Q: The target is a DUF427 domain-containing protein from Arthrobacter: MPKAVWNNQVIAESATTVLVEGNHYFPKDSVKEEFFRPSPTQTTCPWKGQAHYVTLEADGKQSVDAGWFYPQPKDAAQNIKDHYAFWRDVVVTD

The starting binder is an antibody Fv: VH: QVQLVQSGAEVKKPGASVKVSCKASGYTFTNTAIHWVRQAPGQGLEWMGNIIPANGYTNYAEKFKNRVTMTRDTSISTAYMELSRLRSDDTAVYYCAREGTNVYFRYWGQGTLVTVSS VL: DIVMTQSPLSLPVTPGEPASISCRSSQNLPEDPDKPVLEWYLQKPGQSPQLLIYKISNRASGVPDRFSGSGSGTDFTLKISRVEAEDVGVYYCFQGVGLTATFGQGTKVEIK

Co-folded model of the target and the binder:
């Protein structure tokens, strides 16, 4: 079962992730949003749309922009709407 | 076990088309893209494009975009690659491949040899 | 398109000795959360390609620890600390950061 671990905590776990370009996109209801902090960072993918980022924070530690999501994905990427993906010091395993 | 099983070898004449199938098993077919990669005899690997089975969206390499069509049938978990107006330099082994965690080509089909000869 | 250039293209080796393969990209491969940066594949004679290294330096499951990857920016390296007979085949680097995914030309490793 895919899961994401950060700061020795499972921050997302789901059997129904969508795997796109090597990234597991976790359904919003499977993530622990208490770790999320807003970020002004945005990037653009030509076919997925505009990515928005979240910073992870817990126990006085931060991982800046360690999660991302597409709040308004383009037509080709509607299957990842309301999903989160993780990188940097977040360990994602099957 | 994730498996990708491709259709058998084909011999075609120049100007014809070929359609190669890739049947997937061992995972939810609509959850990840299928890529197509070819290899001419004695040559390197060449990415042709991909398809997202959930919605049928495709992305083609520029070299192939006017001759390749990638499709899928989700009811039988099968992806297809059709190459038209074949030339002798389209002789190659054609692979399908599935993405994995952090990886573009985690699982590969066995390859399908397409020979184009007059 | 990002061009991936491998060196050498042919690498005859003596078993037990180290081997090193270089892969250079035509553009800086910036960190992108959306995509794997650089991967290495091995194609043994008569087989489909198989994954060796992902995200520059991570070994795939089942890959021996004699294989290691490193690099950043435009310069990447695959090392085999002690070549074995089963390591013969063609090694490919691969980038998936650009809009078009591209492979290097391949490096043929063979026993001399």
């Amino acid at each position: 079962m895919p899961k994401a671990v950060w700061n020795n905590q499972v921050i997302a776990e789901s059997a129904t992730t969508v795997l796109v370009e090597g990234n597991h996109y976790f359904p919003k209801d499977s993530v622990k949003e208490e770790f999320f902090r807003p970020s002004p960072t945005q990037t653009t993918c030509p076919w997925k749309g505009q990515a928005h980022y979240v910073t992870l924070e817990a126990d006085g530690k931060q991982s800046v922009d360690a999660g991302w999501f597409y709040p308004q994905p383009k037509d080709a990427a509607q299957n990842i709407k309301d999903h989160y993906a993780f990188w940097r010091d977040v360990v994602v395993t099957d | 076990q994730v498996q990708l099983v491709q259709s058998g070898a084909e011999v075609k004449k120049p100007g014809a088309s070929v359609k190669v199938s890739c049947k997937a098993s061992g995972y939810t077919f609509t959850n990840t893209a299928i890529h197509w990669v070819r290899q001419a005899p004695g040559q390197g690997l060449e990415w042709m494009g991909n398809i997202i089975p959930a919605n049928g969206y495709t992305n083609y390499a520029e070299k192939f975009k006017n001759r390749v069509t990638m499709t899928r049938d989700t009811s039988i978990s099968t992806a297809y690659m059709e190459l038209s107006r074949l030339r002798s330099d389209d002789t190659a082994v054609y692979y399908c491949a599935r993405e994995g965690t952090n990886v573009y080509f985690r699982y590969w089909g066995q390859g399908t040899l397409v020979t184009v000869s007059s | 398109d990002i061009v991936m250039t491998q060196s050498p293209l042919s690498l005859p080796v003596t078993p037990g000795e180290p081997a090193s393969i270089s892969c250079r990209s035509s553009q800086n491969l910036p960190e992108d959360p959306d995509k794997p940066v650089l991967e290495w594949y091995l194609q043994k004679p008569g087989q489909s390609p198989q994954l060796l290294i992902y995200k520059i330096s991570n070994r795939a499951s089942g890959v021996p620890d004699r294989f290691s990857g490193s690099g950043s920016g435009t310069d990447f390296t695959l090392k085999i600390s002690r070549v074995e007979a089963e390591d013969v085949g063609v090694y490919y680097c691969f980038q998936g950061v650009g809009l078009t995914a591209t492979f290097g030309q391949g490096t043929k490793v063979e026993i001399k």

Where do they meet?

A: Every structure and binding effect here is computed, not measured. H: and L: mark the antibody's heavy and light chains, and unprefixed residues belong to the target. Numbering runs sequentially along each chain rather than following an antibody scheme.

CDR-H1 lies along the target strand carrying L19, CDR-H2 meets W47 and A76, and CDR-H3 hydrogen-bonds to E21, G22, H24 and D94. CDR-L1 sets L:P33 against the aromatic cluster of Y53, W68 and W87, while L:D34 pairs with K48 and L:K35 with E21. Each mutant is compared with the parent sequence, meaning the best design so far.

Q: What happens with H:T32I, H:Y57W, H:N102L and L:P33Y together?

A: The combination is predicted to weaken binding, and the mutant cannot be placed reliably on the target. Isoleucine lacks the hydroxyl with which H:T32 bonds to the L19 backbone, and tyrosine is much larger than the proline in the aromatic cluster. The contacts of H:Y57 with A76 and H:N102 with G22 may also suffer, so no single cause stands out.

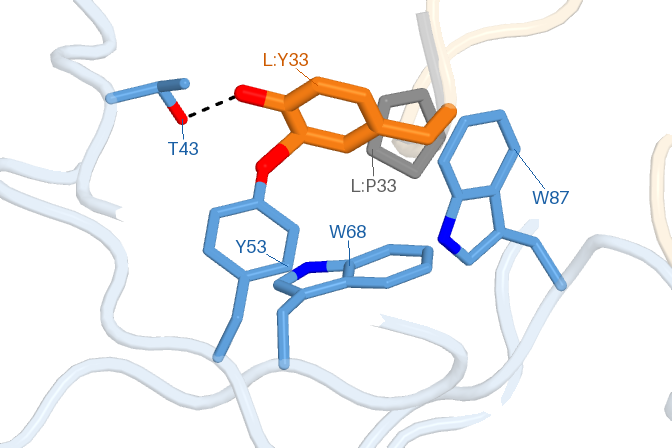
L:P33Y beside Y53, W68 and W87, with the old side chain gray, the new one orange and target residues blue. Throughout, dashed lines are the polar contacts of just the one model drawn; the text counts only contacts that most of the models share.

Q: And H:Y104R, in CDR-H3?

A: Predicted affinity is higher, and this becomes the parent sequence. Arginine, like tyrosine, only grazes E21, and the salt bridge from L:K35 to E21 disappears. A positive charge near that glutamate plausibly helps, though the contacts alone don't explain the gain.

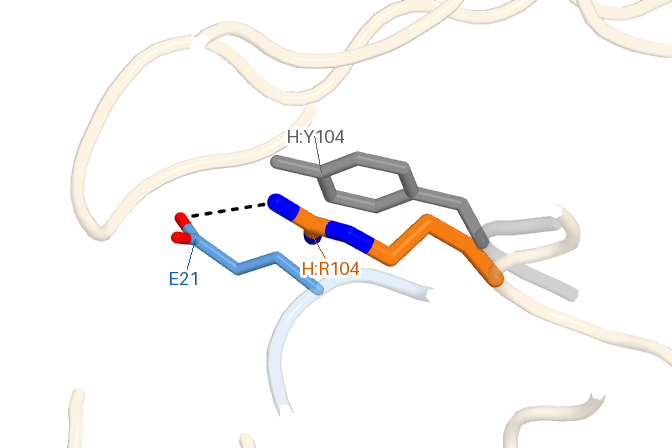
H:Y104R near E21.

Q: What about H:T32Y, H:T101A, L:P33F and L:L99V?

A: This set is strongly disfavored by the calculation, with no dependable binding mode. Alanine cannot make the hydrogen bonds of H:T101 to H24 and D94, and valine shortens the side chain that L:L99 rests on W47. Bulky rings also replace small residues facing L19 and the aromatic cluster. Any of these could contribute.

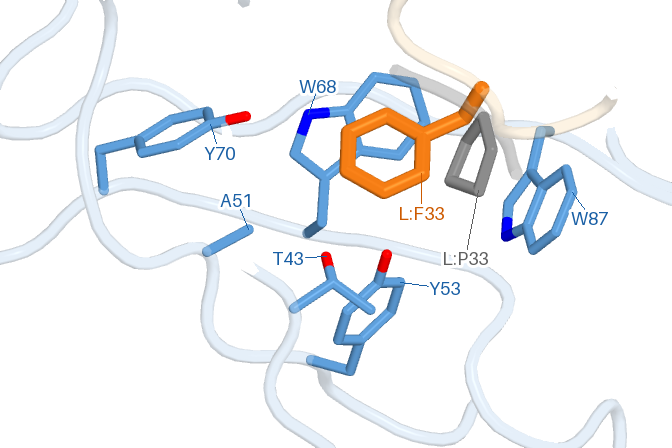
L:P33F among Y53, W68, Y70 and W87.

Q: How does H:N31L fare?

A: It is expected to enhance affinity and is carried forward. The hydrogen bond to L19 runs between backbones, so it survives the swap. Leucine adds contact with T16 and T17, suggesting that a nonpolar side chain makes better use of this surface.

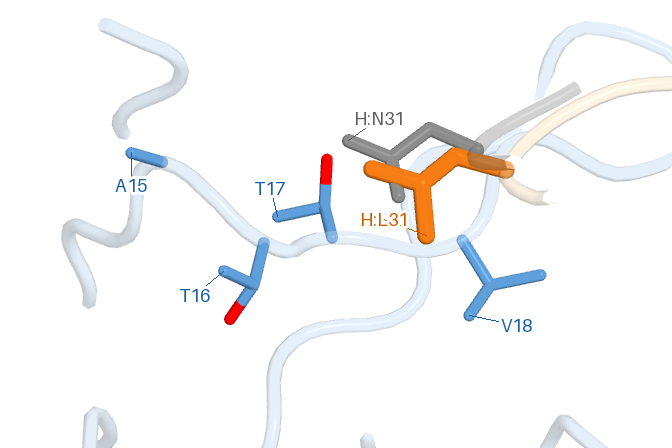
H:N31L alongside T16, T17 and V18.

Q: What follows from H:G100P, L:P33A, L:K35R and L:L99A?

A: Predicted affinity is much lower, and the arrangement of the complex becomes uncertain. The alanines offer less surface to the aromatic cluster and W47, while proline may constrain CDR-H3 where glycine skims L19 and G22. L:K35 has no lasting contact to lose.

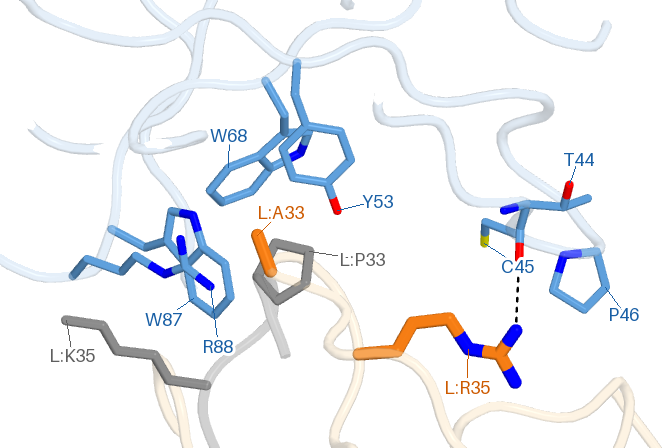
L:P33A and L:K35R near C45, Y53, W68 and W87.

Q: Suppose the mutations are H:T32F, H:A54H, L:P33W and L:K35L.

A: They are expected to reduce affinity sharply. Large rings replace compact residues facing L19, N79 and the aromatic cluster, and CDR-L1 loses a positive charge. Crowding is a reasonable guess, but there is no trustworthy pose in which to check it.

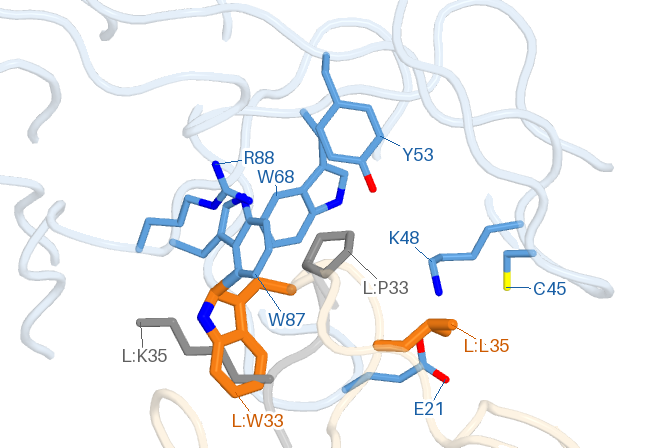
L:P33W and L:K35L near E21, K48, Y53, W68 and W87.

Q: And H:T32M with L:D32L, L:K35I and L:L99K?

A: These are predicted to weaken binding greatly, leaving the docking unresolved. Methionine removes the hydroxyl facing L19, and lysine brings a charge to the nonpolar contact with W47. L:D32 only brushes W87 and L:K35 holds nothing consistently, so those changes are harder to judge.

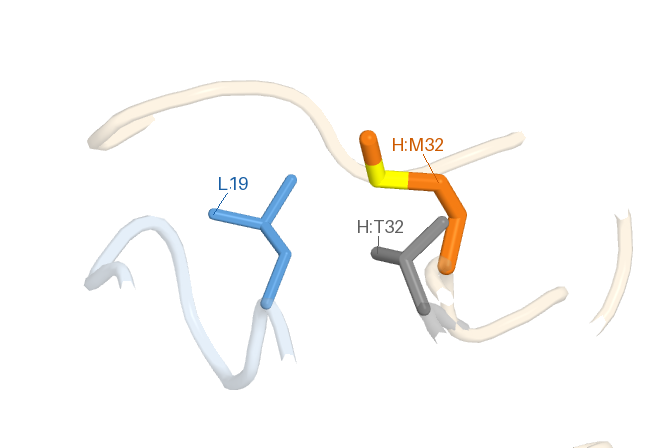
H:T32M next to L19.

Q: What about L:D32Y, L:K35R, L:P36N and L:V37L, all in CDR-L1?

A: The set is favored by the calculation, and all four mutations enter the parent sequence. L:R35 bonds to the T44 backbone and touches C45, despite lying near the positive K48. L:N36 gains a hydrogen bond to the E21 backbone, while L:Y32 and L:L37 make no consistent contact. The unchanged L:D34 now nestles against K48 and W68, though H:T101 loses touch with V92. The loop may sit better overall, but no one mutation can take the credit.

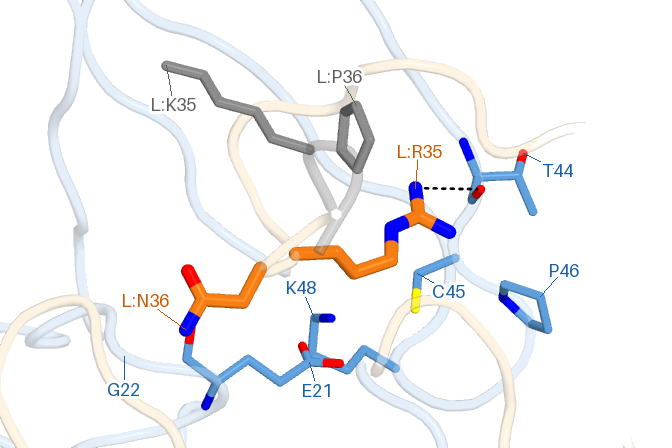
L:K35R and L:P36N near E21, T44, C45 and K48, with the old binder laid onto the new pose.

Q: How do H:R98V, L:P33F, L:R35Y and L:N36A compare?

A: Predicted affinity is lower. Phenylalanine keeps proline's contacts with Y53, W68 and W87, so a ring can be accommodated there. However, the backbone bonds to T44 and E21 vanish, L:D34 fits less closely against K48, and the faint contact of H:R98 with L19 is gone. Their individual costs remain unclear.

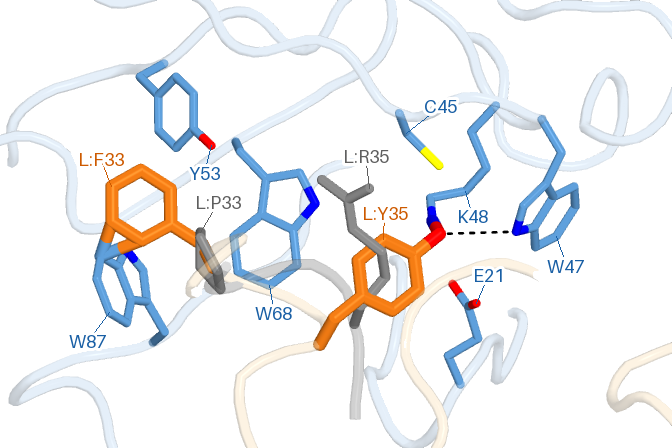
L:P33F and L:R35Y near C45, K48, Y53, W68 and W87.

Q: What does L:R35S do alone?

A: Predicted affinity is essentially unchanged, so arginine stays. Serine gives up T44 and C45, and L:D34 loosens against K48 and W68 while approaching the negative E21. In exchange, the L:P33 backbone bonds to N23, and the like charge beside K48 is removed. These effects may cancel; arginine's contacts appear dispensable.

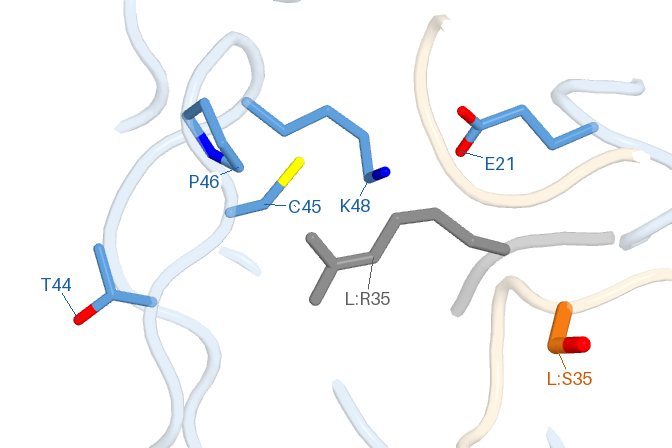
L:R35S near T44, C45 and K48.

Q: And L:A101L, in CDR-L3?

A: It is predicted to strengthen binding and joins the parent sequence. Neither alanine nor leucine makes sustained contact with the target. Elsewhere, H:L31 shifts from T16 to L19, H:E99 loses contact with L19, and L:D34 lies nearer E21. Leucine might adjust how the antibody's loops sit, but these contacts give no clear explanation.

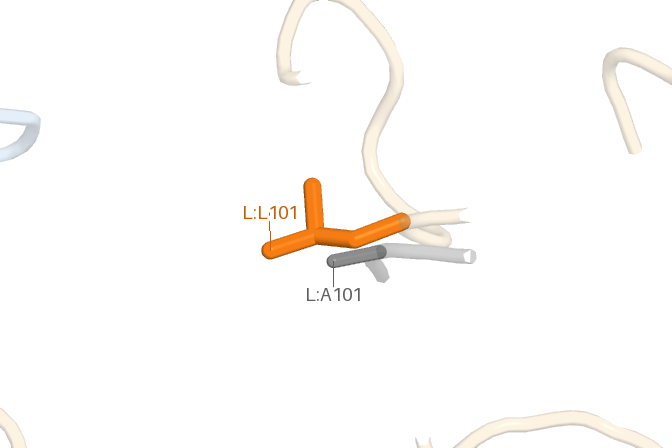
L:A101L, with no target residue close enough to draw.

Q: What is the effect of L:N36Y?

A: The calculation disfavors it. In the current parent sequence, asparagine only skims E21 and G22. Tyrosine leans on E21, but the backbone hydrogen bond from L:D34 to N23 is lost. The larger ring may buy its contact by displacing a more useful part of the loop.

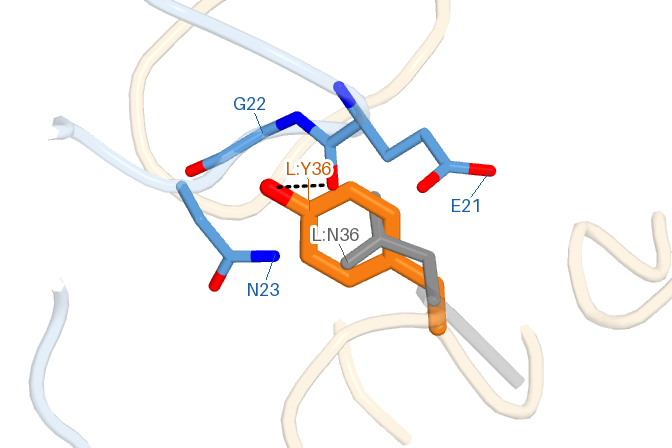
L:N36Y beside E21, G22 and N23.

Q: What about H:L31N, H:Y57F, H:E99Q and H:T101S?

A: Although three are conservative, together they are expected to reduce affinity greatly, and no reliable complex emerges. H:L31N undoes an earlier gain, and H:Y57F removes a hydroxyl from the ring against D75 and A76. Glutamine alters the group that bonds to the E21 and G22 backbone, while serine drops a methyl beside H24. Several small losses may add up.

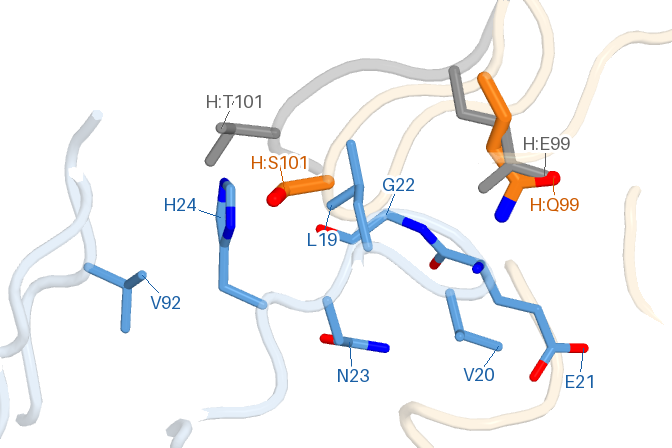
H:T101S and H:E99Q near E21, G22 and H24, with the mutant laid onto the earlier design's pose.

Q: How does H:T32S fare?

A: It is predicted to weaken binding. Serine still touches L19 but loses the hydrogen bond to its backbone, and H:L31 slips from L19 toward T16. Since serine also has a hydroxyl, threonine's methyl probably helps hold that group in position.

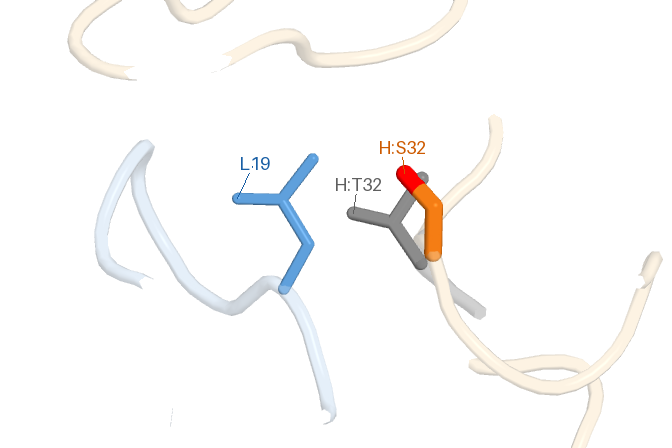
H:T32S against L19.

Q: And H:T101S, H:N102E, H:R104Y and L:D34T?

A: Predicted affinity is far lower, with no convincing placement on the target. H:R104 forms a salt bridge with E21 in the current parent sequence, and L:D34 forms one with K48 while bonding to Y70. Neither tyrosine nor threonine can supply the charge required. H:N102E also adds negative charge near E21, and H:T101S trims the side chain at H24. Poorer charge matching is a plausible, unisolated cause.

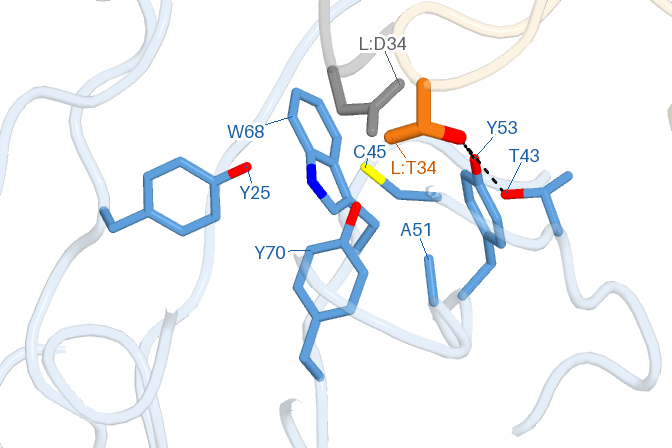
L:D34T among Y25, Y53, W68 and Y70.

Q: What happens with H:I52Q?

A: The calculation shows no clear preference, and isoleucine is retained. Glutamine keeps the contact with W47 and adds a hydrogen bond to the A76 backbone. That bond may merely repay the cost of taking a polar group out of water.

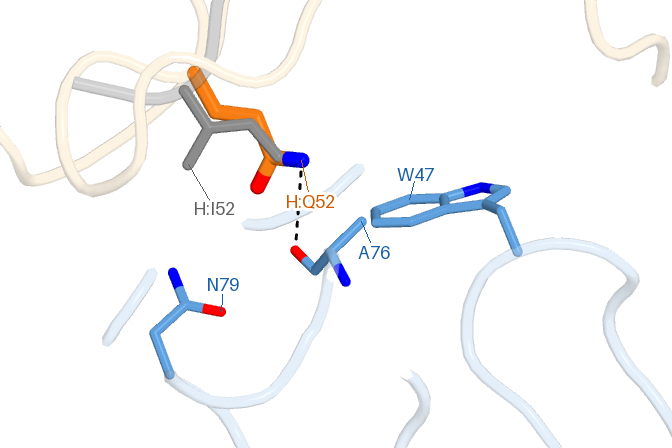
H:I52Q near W47, A76 and N79.

Q: What about H:L31E?

A: This mutation is expected to reduce affinity. The backbone bond to L19 persists, but leucine's side-chain contact is lost and the new carboxylate lies near D94. Repulsion and reduced nonpolar contact could both matter, consistent with leucine also outranking asparagine here.

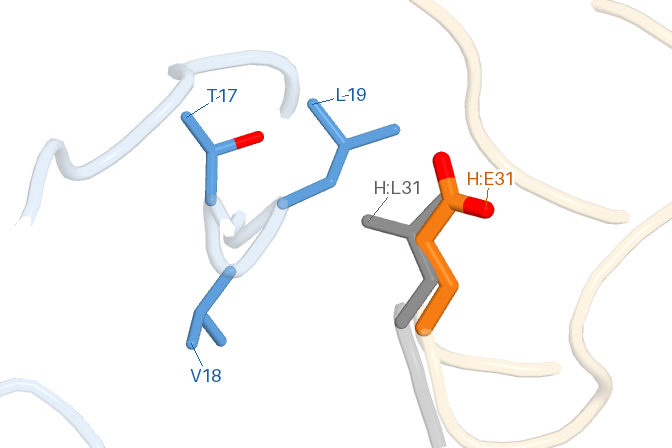
H:L31E beside T17, V18 and L19.

Q: And H:G100N?

A: It is disfavored by the calculation. Asparagine skims L19 and G22 as glycine does, and also brushes D94, without gaining a hydrogen bond. The contacts explain little; CDR-H3 may need glycine's flexibility or small size.

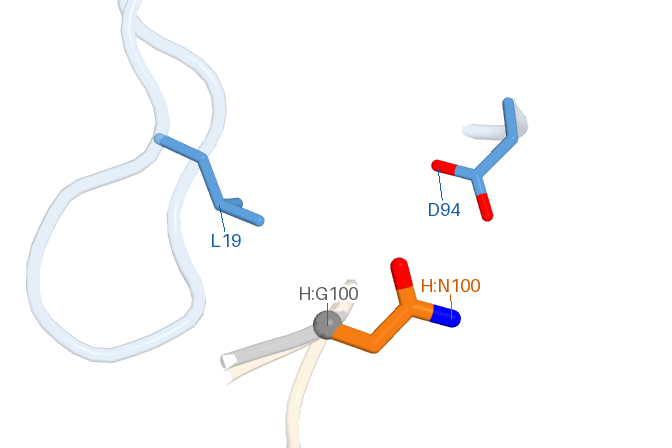
H:G100N near L19 and D94.

Q: Which design comes out best overall?

A: The one carrying H:N31L, H:Y104R, L:D32Y, L:K35R, L:P36N, L:V37L and L:A101L. Its predicted affinity is far higher than at the start, and its interface is modelled with confidence.

Its sequence is: VH: QVQLVQSGAEVKKPGASVKVSCKASGYTFTLTAIHWVRQAPGQGLEWMGNIIPANGYTNYAEKFKNRVTMTRDTSISTAYMELSRLRSDDTAVYYCAREGTNVRFRYWGQGTLVTVSS VL: DIVMTQSPLSLPVTPGEPASISCRSSQNLPEYPDRNLLEWYLQKPGQSPQLLIYKISNRASGVPDRFSGSGSGTDFTLKISRVEAEDVGVYYCFQGVGLTLTFGQGTKVEIK

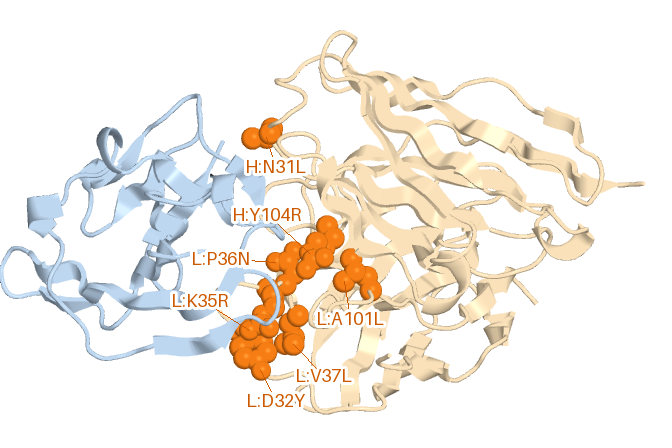
The final complex, with the target pale blue, the binder pale orange and side chains that differ from the start shown as orange spheres.

Q: What does this target want from a binder?

A: Along the L19 strand, the predictions favor nonpolar leucine at H:31 and threonine at H:32, which both touches L19 and bonds to its backbone. Around E21, they favor a positive H:R104 and a small, flexible H:G100. Leucine at L:101 is also preferred to alanine, apparently for indirect reasons.

The best design keeps the hydrogen bonds of H:E99, H:T101 and H:N102 to the E21–H24 stretch and D94. It also keeps compact L:P33 in the aromatic cluster, acidic L:D34 at K48, nonpolar L:L99 on W47 and aromatic H:Y57 at D75 and A76. These positions change only in combinations, so their individual importance is less certain. H:52 tolerates glutamine, and L:35 tolerates serine.

The predictions argue against an acid at H:31, serine at H:32, asparagine at H:100, tyrosine at L:36, and replacing several established contact residues at once. An added contact is not enough by itself, especially when it costs a neighbor its hydrogen bond.